# Shaping a minibinder against YajI

A methionine sits midway along the long helix of YajI, an uncharacterized lipoprotein from Escherichia coli. It belongs to a hydrophobic stripe that gives way to polar residues, a serine-rich loop and neighbouring strands. A 73-residue minibinder lays its two helices along this site.

The target sequence: CVQQSEVRQMKHSVSTLNQEMTQLNQETVKITQQNRLNAKSSSGVYLLPGAKTPARLESQIGTLRMSLVNITPDADGTTLTLRIQGESNDPLPAFSGTVEYGQIQGTIDNFQEINVQNQLINAPASVLAPSDVDIPLQLKGISVDQLGFVRIHDIQPVMQ

The starting binder: PESDSLSPGQREARQREQRENEREVREQQRGMRIILNPAIRLLREFEAMLGPGDTEERAWLREQIAIFQSLIQ

In silico complex, binder last:
Amino acid sequence: CVQQSEVRQMKHSVSTLNQEMTQLNQETVKITQQNRLNAKSSSGVYLLPGAKTPARLESQIGTLRMSLVNITPDADGTTLTLRIQGESNDPLPAFSGTVEYGQIQGTIDNFQEINVQNQLINAPASVLAPSDVDIPLQLKGISVDQLGFVRIHDIQPVMQ
Amino acid sequence: PESDSLSPGQREARQREQRENEREVREQQRGMRIILNPAIRLLREFEAMLGPGDTEERAWLREQIAIFQSLIQ
């Protein structure tokens, strides 16, 4: 005999599971898309919102492990943090780079970048190793739902 | 500068990362199957317990089962 309270609890559990698995599937799709973009790219590194795995950029200052965290809506667009982790035992020097971002239209196999914008970024020299550098970014003119990719390139050391 | 083209060593490192990410995806997909296959079976058992008058409940269960199946296809 199935009680009404047990049915209600089961429905809530199934709905929660549905939401969680749908989100995980979307994350898996984003990881696959990010991986394919980076396999085709000759320079820089793509980071897609919703992908869970960081991506590595080989740069003048070493191998950098990069990810996007804390992606939130803002009145004028989207804010997020670009997390950059050096993989060596030496602290990272001060550096500059270019952040490119925009929308994606199309399928994973045949997509186009739309409304692409660029920002310069800077980070001071790190004191600790392995280095964790968090760079807050304000991406104007693009909502969280519209933000299809972020691409980092031209990382260069900066002389102080 | 250096990011305009990849050296052979940089290309190999990118390929290793690609394989690591593909493994991560397969592990996530496997985890989903481990969770969703038993869930689908339990929902089908519950559907079988419904009577002729439980049409809304049956429709809801079938929708959830279809969604779960699509996630593991």

All structures and binding effects here are predicted by computation, and none is measured. Each candidate carries edits to the baseline, the best binder so far, and is compared with it.

## The target's strand edge and long helix

E17D shortens binder Glu17, which rests against target Ala55 and Arg56 and hydrogen-bonds to the Arg56 backbone. Is the predicted binder stronger or weaker?

Stronger, and it becomes the baseline. Asp17 keeps those contacts and adds a salt bridge to Arg56. In this setting, the shorter side chain probably places its negative charge better.

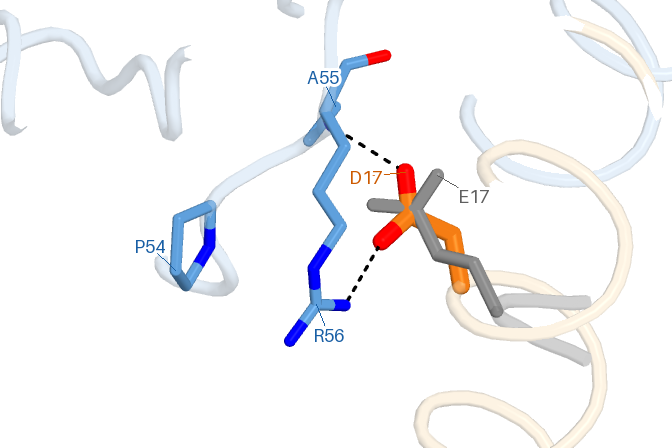
E17D beside target Pro54, Ala55 and Arg56, with the old side chain gray, the new one orange and target residues blue. Only one of the repeated predictions is pictured each time, with dashes for its possible hydrogen bonds; the text goes by what most predictions agree on, which may be fewer bonds.

W60F and Q64N trim the binder's second helix, where Trp60 lies against target Met10, Lys11 and Val14, and Gln64 touches Val14 and hydrogen-bonds to Asn18. Which way does predicted affinity move?

Slightly upward, and both edits carry forward. Phe60 and Asn64 keep the same partners, while binder Phe46 gains target Val7. Smaller side chains of similar chemistry may fit more snugly, though neither edit can be credited alone.

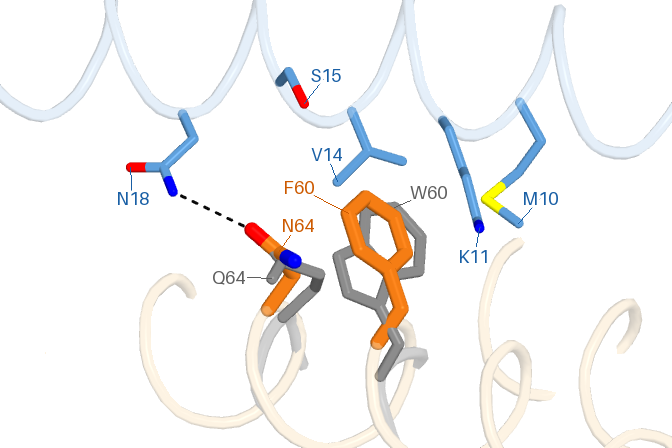
W60F and Q64N with target Met10, Lys11, Val14, Ser15 and Asn18.

Q18L and Q28V replace binder glutamines that touch target Asn35 and Leu24, respectively. Is the computed effect beneficial, detrimental or neutral?

Neutral, so the baseline stays. Leu18 adds contact with target Ala39 and a hydrogen bond from its own backbone to Asn35, and Val28 reaches target Thr28. The extra contact brings no evident advantage.

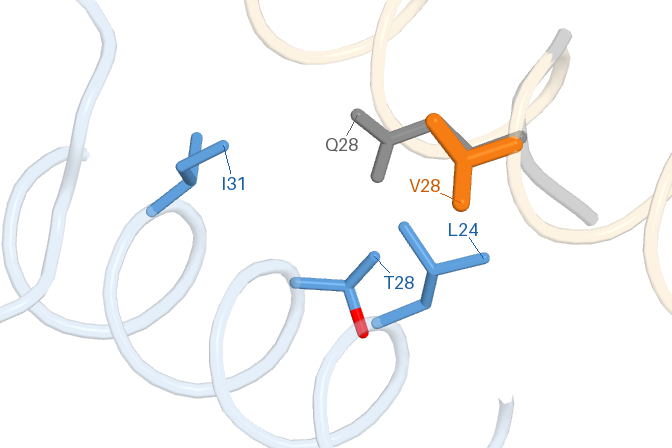
Q28V with target Leu24, Thr28 and Ile31.

S3L, Q28V and F46M alter binder Ser3, which grazes target Ser42; Gln28, which meets target Leu24; and Phe46, which covers target Val2, Val7 and Met10. Is the binder expected to attach better?

No, about as before. Leu3 settles against target Lys40, Ser41 and Ser42, and Val28 adds Thr28, but Met46 retains only Met10. Gains and losses may cancel.

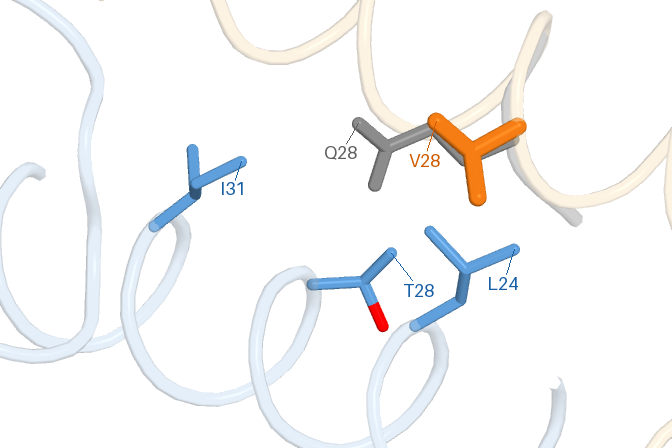
Q28V near target Leu24, Thr28 and Ile31.

## The polar end of the helix and its surroundings

Q18L alone replaces the binder glutamine lying against target Asn35. Does the model describe a stronger binder or a weaker one?

A weaker one, and the baseline holds. Leu18 spreads over target Asn35, Asn38 and Ala39, while binder Arg14 loses its hydrogen bond to the target's Ser41 backbone. That bond also disappears in the neutral pairing with Q28V, so the contacts do not explain the drop.

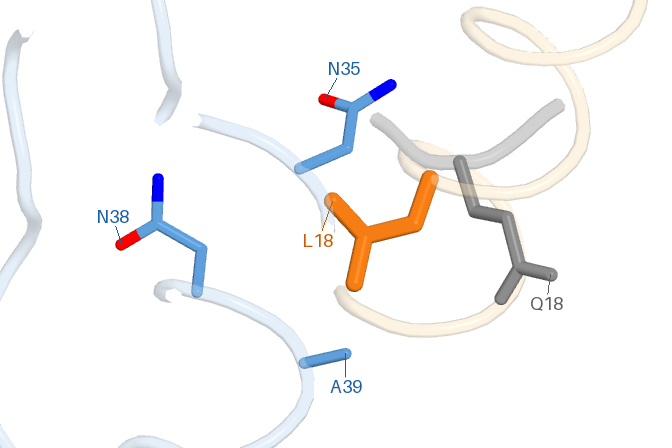
Q18L with target Asn35, Asn38 and Ala39.

I67Y enlarges binder Ile67, which only brushes target Asn18. Where does predicted affinity go?

It stays put. Tyr67 leans on Asn18 and hydrogen-bonds to target Thr22. A bond at the rim of an interface may be worth little more than the bond to water it replaces.

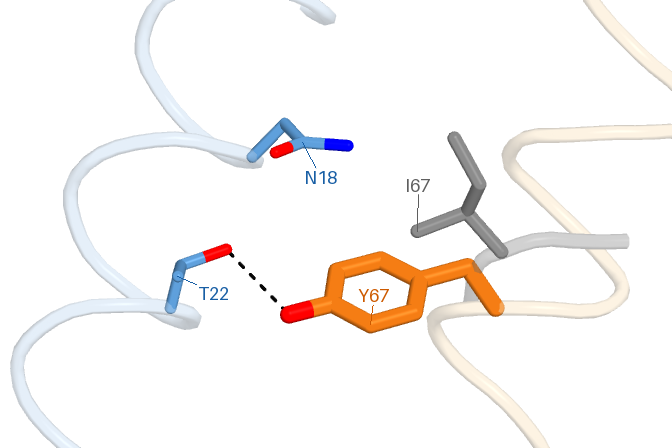
I67Y with target Asn18 and Thr22.

D4V and R14S change binder Asp4, which skims target Ser42, and Arg14, which contacts target Asn38 and Ser41 and hydrogen-bonds to their backbones. Is the pair predicted to help, harm or do neither?

Neither. Ser14 keeps just the bond to Asn38, while Val4 lies along target Lys40, Ser41 and Ser42, possibly making up for the lost reach.

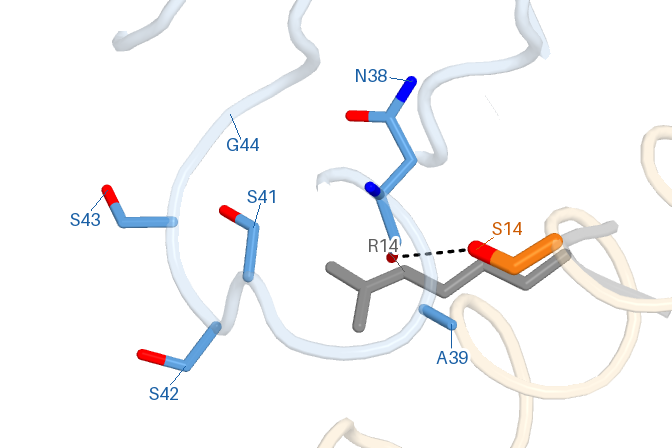
R14S with target Asn38, Ala39, Ser41, Ser42, Ser43 and Gly44.

Q18L, Q29R and E57D affect binder Gln18, beside target Asn35; Gln29, which has no lasting partner; and Glu57, beside target Val7. Does modelled attachment improve?

No, it is much the same. Leu18 again adds target Asn38 and Ala39, Arg29 hydrogen-bonds to target Asn25 and touches Thr28, and Asp57 forms a salt bridge with target Lys11. The polar additions may offset the cost that Q18L has alone.

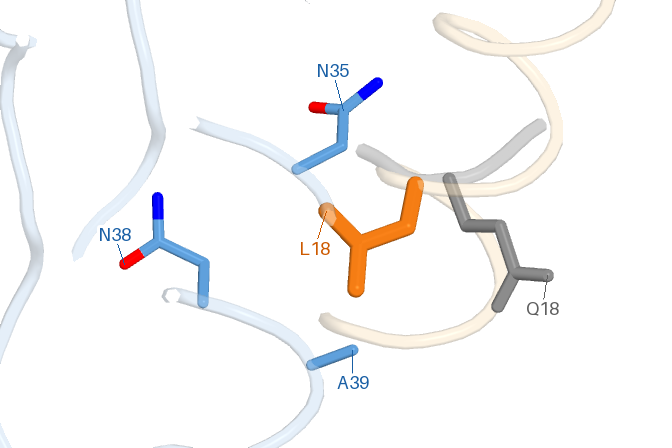
Q18L beside target Asn35, Asn38 and Ala39.

## The serine loop, strands and helix flank

Q10E puts a negative charge on binder Gln10, which touches target Glu58. Is this candidate predicted to be stronger or weaker?

Neither; it is equivalent. Glu10 still touches Glu58, and water may screen the like charges.

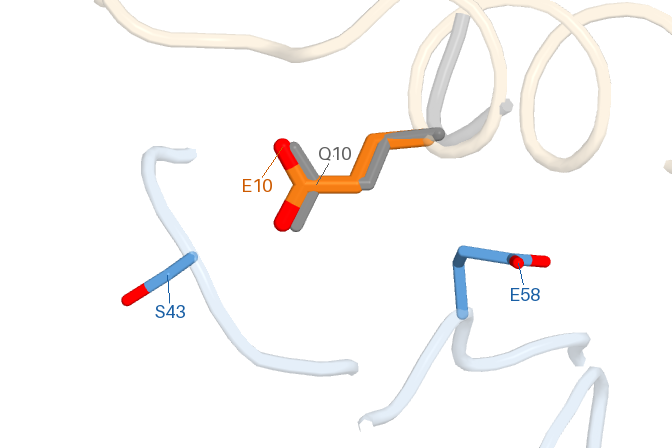
Q10E with target Ser43 and Glu58.

E2D and D17E change binder Glu2, which has no stable target contact, and Asp17, which touches target Ala55 and holds Arg56 by a backbone hydrogen bond and a salt bridge. Which direction does computed affinity take?

Downward, so neither edit is kept. Asp2 remains unengaged, and Glu17 keeps the backbone bond but loses the salt bridge. That loss is the likely cause, mirroring the result of E17D.

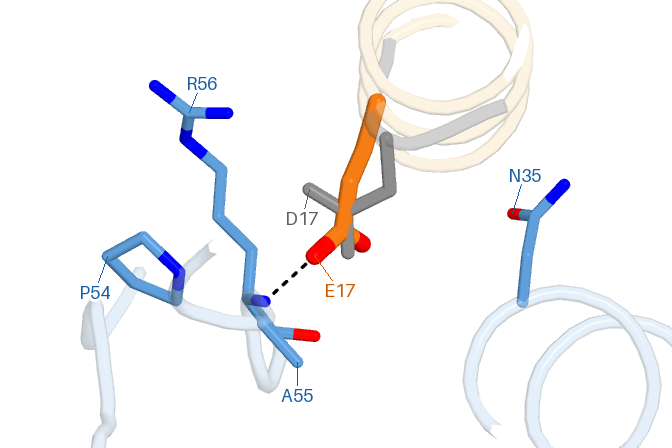
D17E with target Asn35, Pro54, Ala55 and Arg56.

R14T, F68M and L71T replace binder Arg14, bonded to the target backbone at Asn38 and Ser41; Phe68, against target Val14, Leu17 and Asn18; and Leu71, against target Met21 and Asn25. Is the predicted effect beneficial, detrimental or neutral?

Detrimental, and the baseline stands. Thr14 touches Asn38 without either bond, Met68 loses Val14, and Thr71 hardly reaches Met21. Since a short residue at binder position 14 is tolerated alongside D4V, thinner hydrophobic cover is a plausible cause, though no edit is isolated.

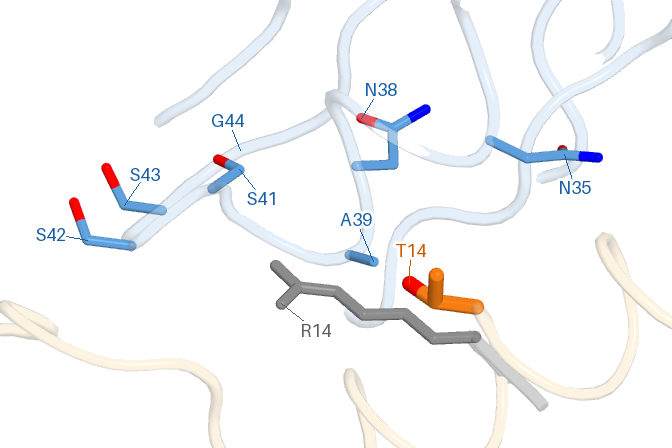
R14T with target Asn35, Asn38, Ala39, Ser41, Ser42, Ser43 and Gly44.

G9Y adds a ring at binder Gly9, which scarcely meets target Glu58. Does the binder attach better in the model?

No, about as before. Tyr9 rests on Glu58, but a charged side chain probably offers an aromatic ring little useful surface.

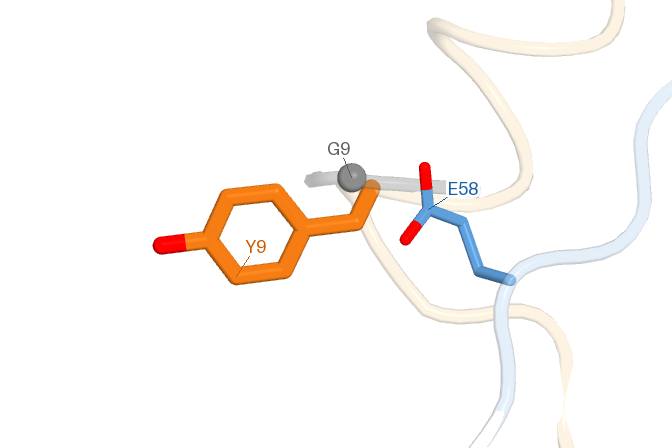
G9Y with target Glu58.

E2D and F46M alter the binder's unengaged Glu2 and its Phe46, which covers target Val2, Val7 and Met10. Is a stronger or a weaker binder expected?

An equivalent one. Asp2 makes backbone-mediated hydrogen bonds with target Asp154, although this brings like charges together. Met46 again holds only Met10, suggesting that the ring's wider reach is dispensable or compensated.

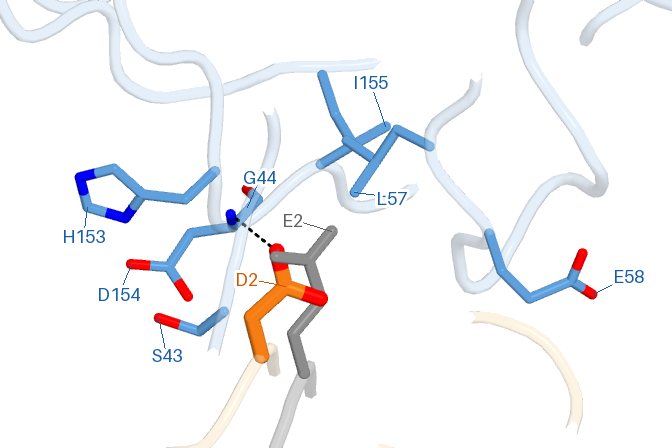
E2D with target Ser43, Gly44, Leu57, Glu58, His153, Asp154 and Ile155.

Q10R puts a positive charge at binder Gln10, next to target Glu58. Which way does modelled affinity shift?

It holds steady. Instead of pairing with Glu58, Arg10 hydrogen-bonds to target Ser41 and Gly44 and touches Ser42 and Ser43. Binder Arg14 loses its bonds to target Asn38 and Ser41, so one arginine may simply take over from the other.

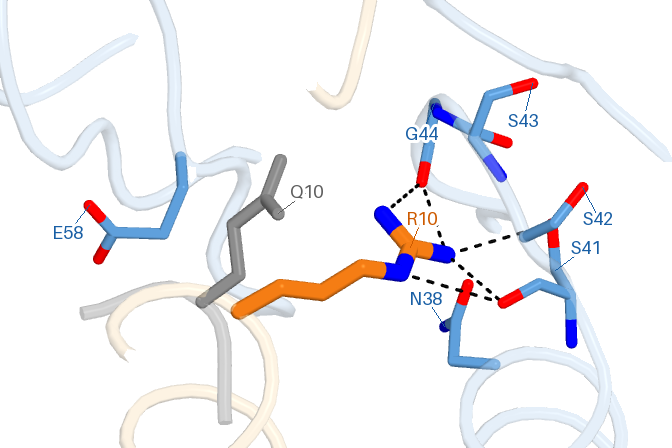
Q10R with target Asn38, Ser41, Ser42, Ser43, Gly44 and Glu58.

## The binder's periphery

E22D shortens binder Glu22, which has no persistent contact with the target. Is it predicted to be helpful, harmful or neutral?

Neutral. Asp22 also stays clear of the target and carries the same charge, which probably explains the indifference.

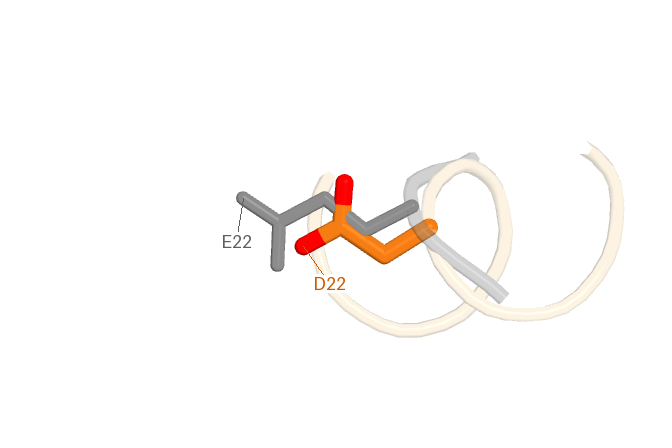
E22D, with no target residue close enough to be drawn.

E2N and Q69R make the binder more positive at Glu2 and Gln69, neither of which steadily touches the target. Is predicted attachment any better?

No, it is about the same. Neither Asn2 nor Arg69 finds a partner, so charge at these positions appears to matter little.

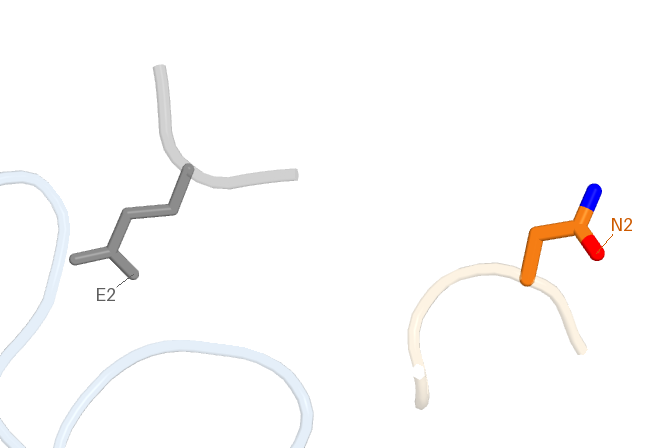
E2N, with the old binder laid onto the new pose and no target residue close enough to be drawn.

## Where the target's helix meets its strand

D17E, Q18L and E24R change binder Asp17, which contacts target Ala55 and is salt-bridged to Arg56; Gln18, against target Asn35; and Glu24, which grazes target Ile31 and Thr53. Is the computed binder stronger or weaker?

Slightly stronger, and all three edits enter the baseline. Glu17 gives up the salt bridge but keeps the Arg56 backbone bond. Leu18 covers target Asn35, Asn38 and Ala39, with its backbone bonded to Asn35, and Arg24 hydrogen-bonds to Thr53. Because Q18L fares worse alone, as does D17E with E2D, the gain seems to depend on the combination, in a way the contacts do not fully explain.

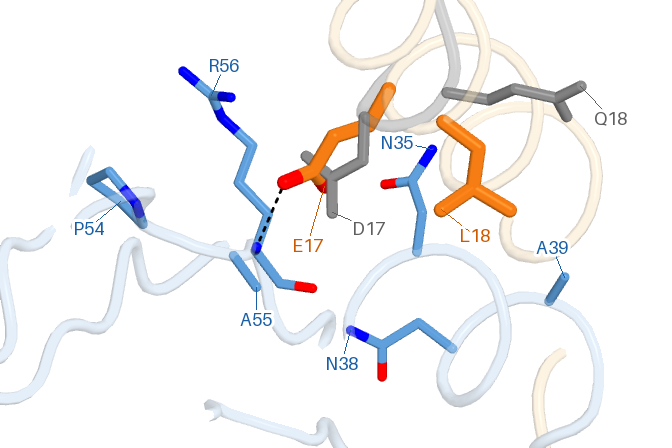
D17E and Q18L with target Asn35, Asn38, Ala39, Pro54, Ala55 and Arg56.

R24E restores glutamate in place of binder Arg24, which hydrogen-bonds to target Thr53. Where does predicted affinity move?

Nowhere to speak of, so Arg24 remains. Glu24 loses the bond and only brushes Thr53. The arginine is therefore unlikely to account for the preceding gain by itself, and Glu17 and Leu18 may suit each other.

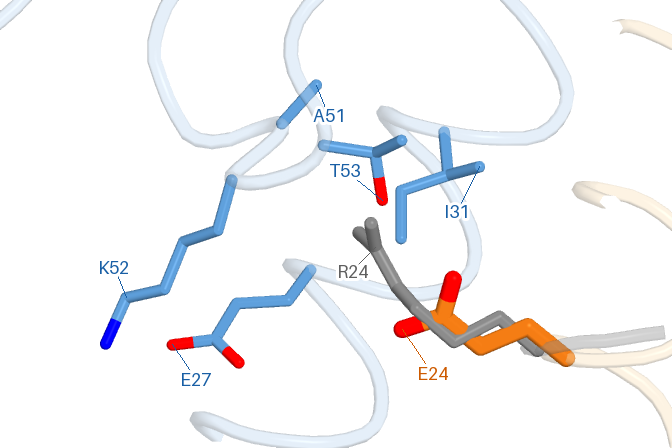
R24E with target Glu27, Ile31, Ala51, Lys52 and Thr53.

S5G and N21Q alter binder Ser5, which skims target Ser42 and Ser43, and Asn21, which sits against target Asn35 and hydrogen-bonds to it. Is the modelled effect beneficial, detrimental or neutral?

Strongly detrimental, and the baseline is unchanged. Gly5 has no lasting contact. Gln21 still touches Asn35 but bonds to the target's Pro54 backbone instead. The longer amide may overshoot its partner, and glycine may loosen the binder's loop; the two effects cannot be separated.

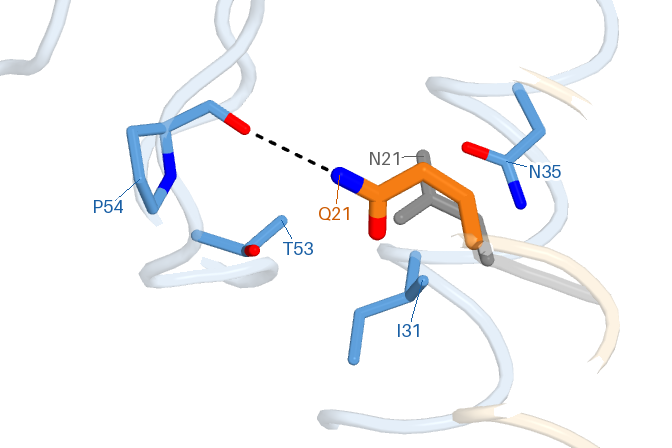
N21Q with target Ile31, Asn35, Thr53 and Pro54.

## The whole interface

The best design overall is the candidate made by D17E, Q18L and E24R. With position 17 back at glutamate, it differs from the start by Q18L, E24R, W60F and Q64N. It is predicted to bind far better than the start, and its interface is modelled with confidence.

Its sequence: PESDSLSPGQREARQRELRENERRVREQQRGMRIILNPAIRLLREFEAMLGPGDTEERAFLRENIAIFQSLIQ

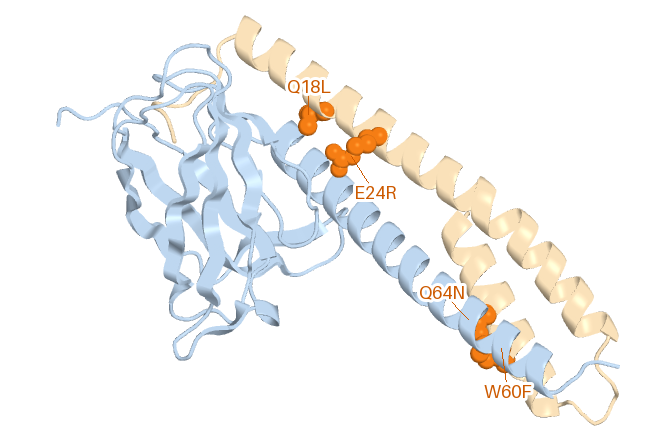
The final complex, with the target pale blue, the binder pale orange and side chains that differ from the start as orange spheres.

What does YajI want from a binder?

The predictions favor substantial hydrophobic side chains along the target's stripe of Met10, Val14, Leu17, Met21 and Leu24. Binder Met32, Leu36, Leu43, Phe60, Phe68 and Leu71 supply them. Phe60 together with Asn64, which bonds to target Asn18, does slightly better than the bulkier original pair.

At the polar end, they favor hydrogen-bonding side chains of suitable length: binder Asn21 for target Asn35, and an acid at binder position 17 for the target's Arg56 backbone. Binder positions 17 and 18 are best chosen together, with aspartate beside glutamine or glutamate beside leucine. Position 24 accepts either charge.

The predictions argue against lengthening Asn21 while putting glycine at binder position 5, and against trimming binder positions 14, 68 and 71 together. Extra contacts from the binder's N-terminal loop or from tyrosines at the rim bring no predicted gain.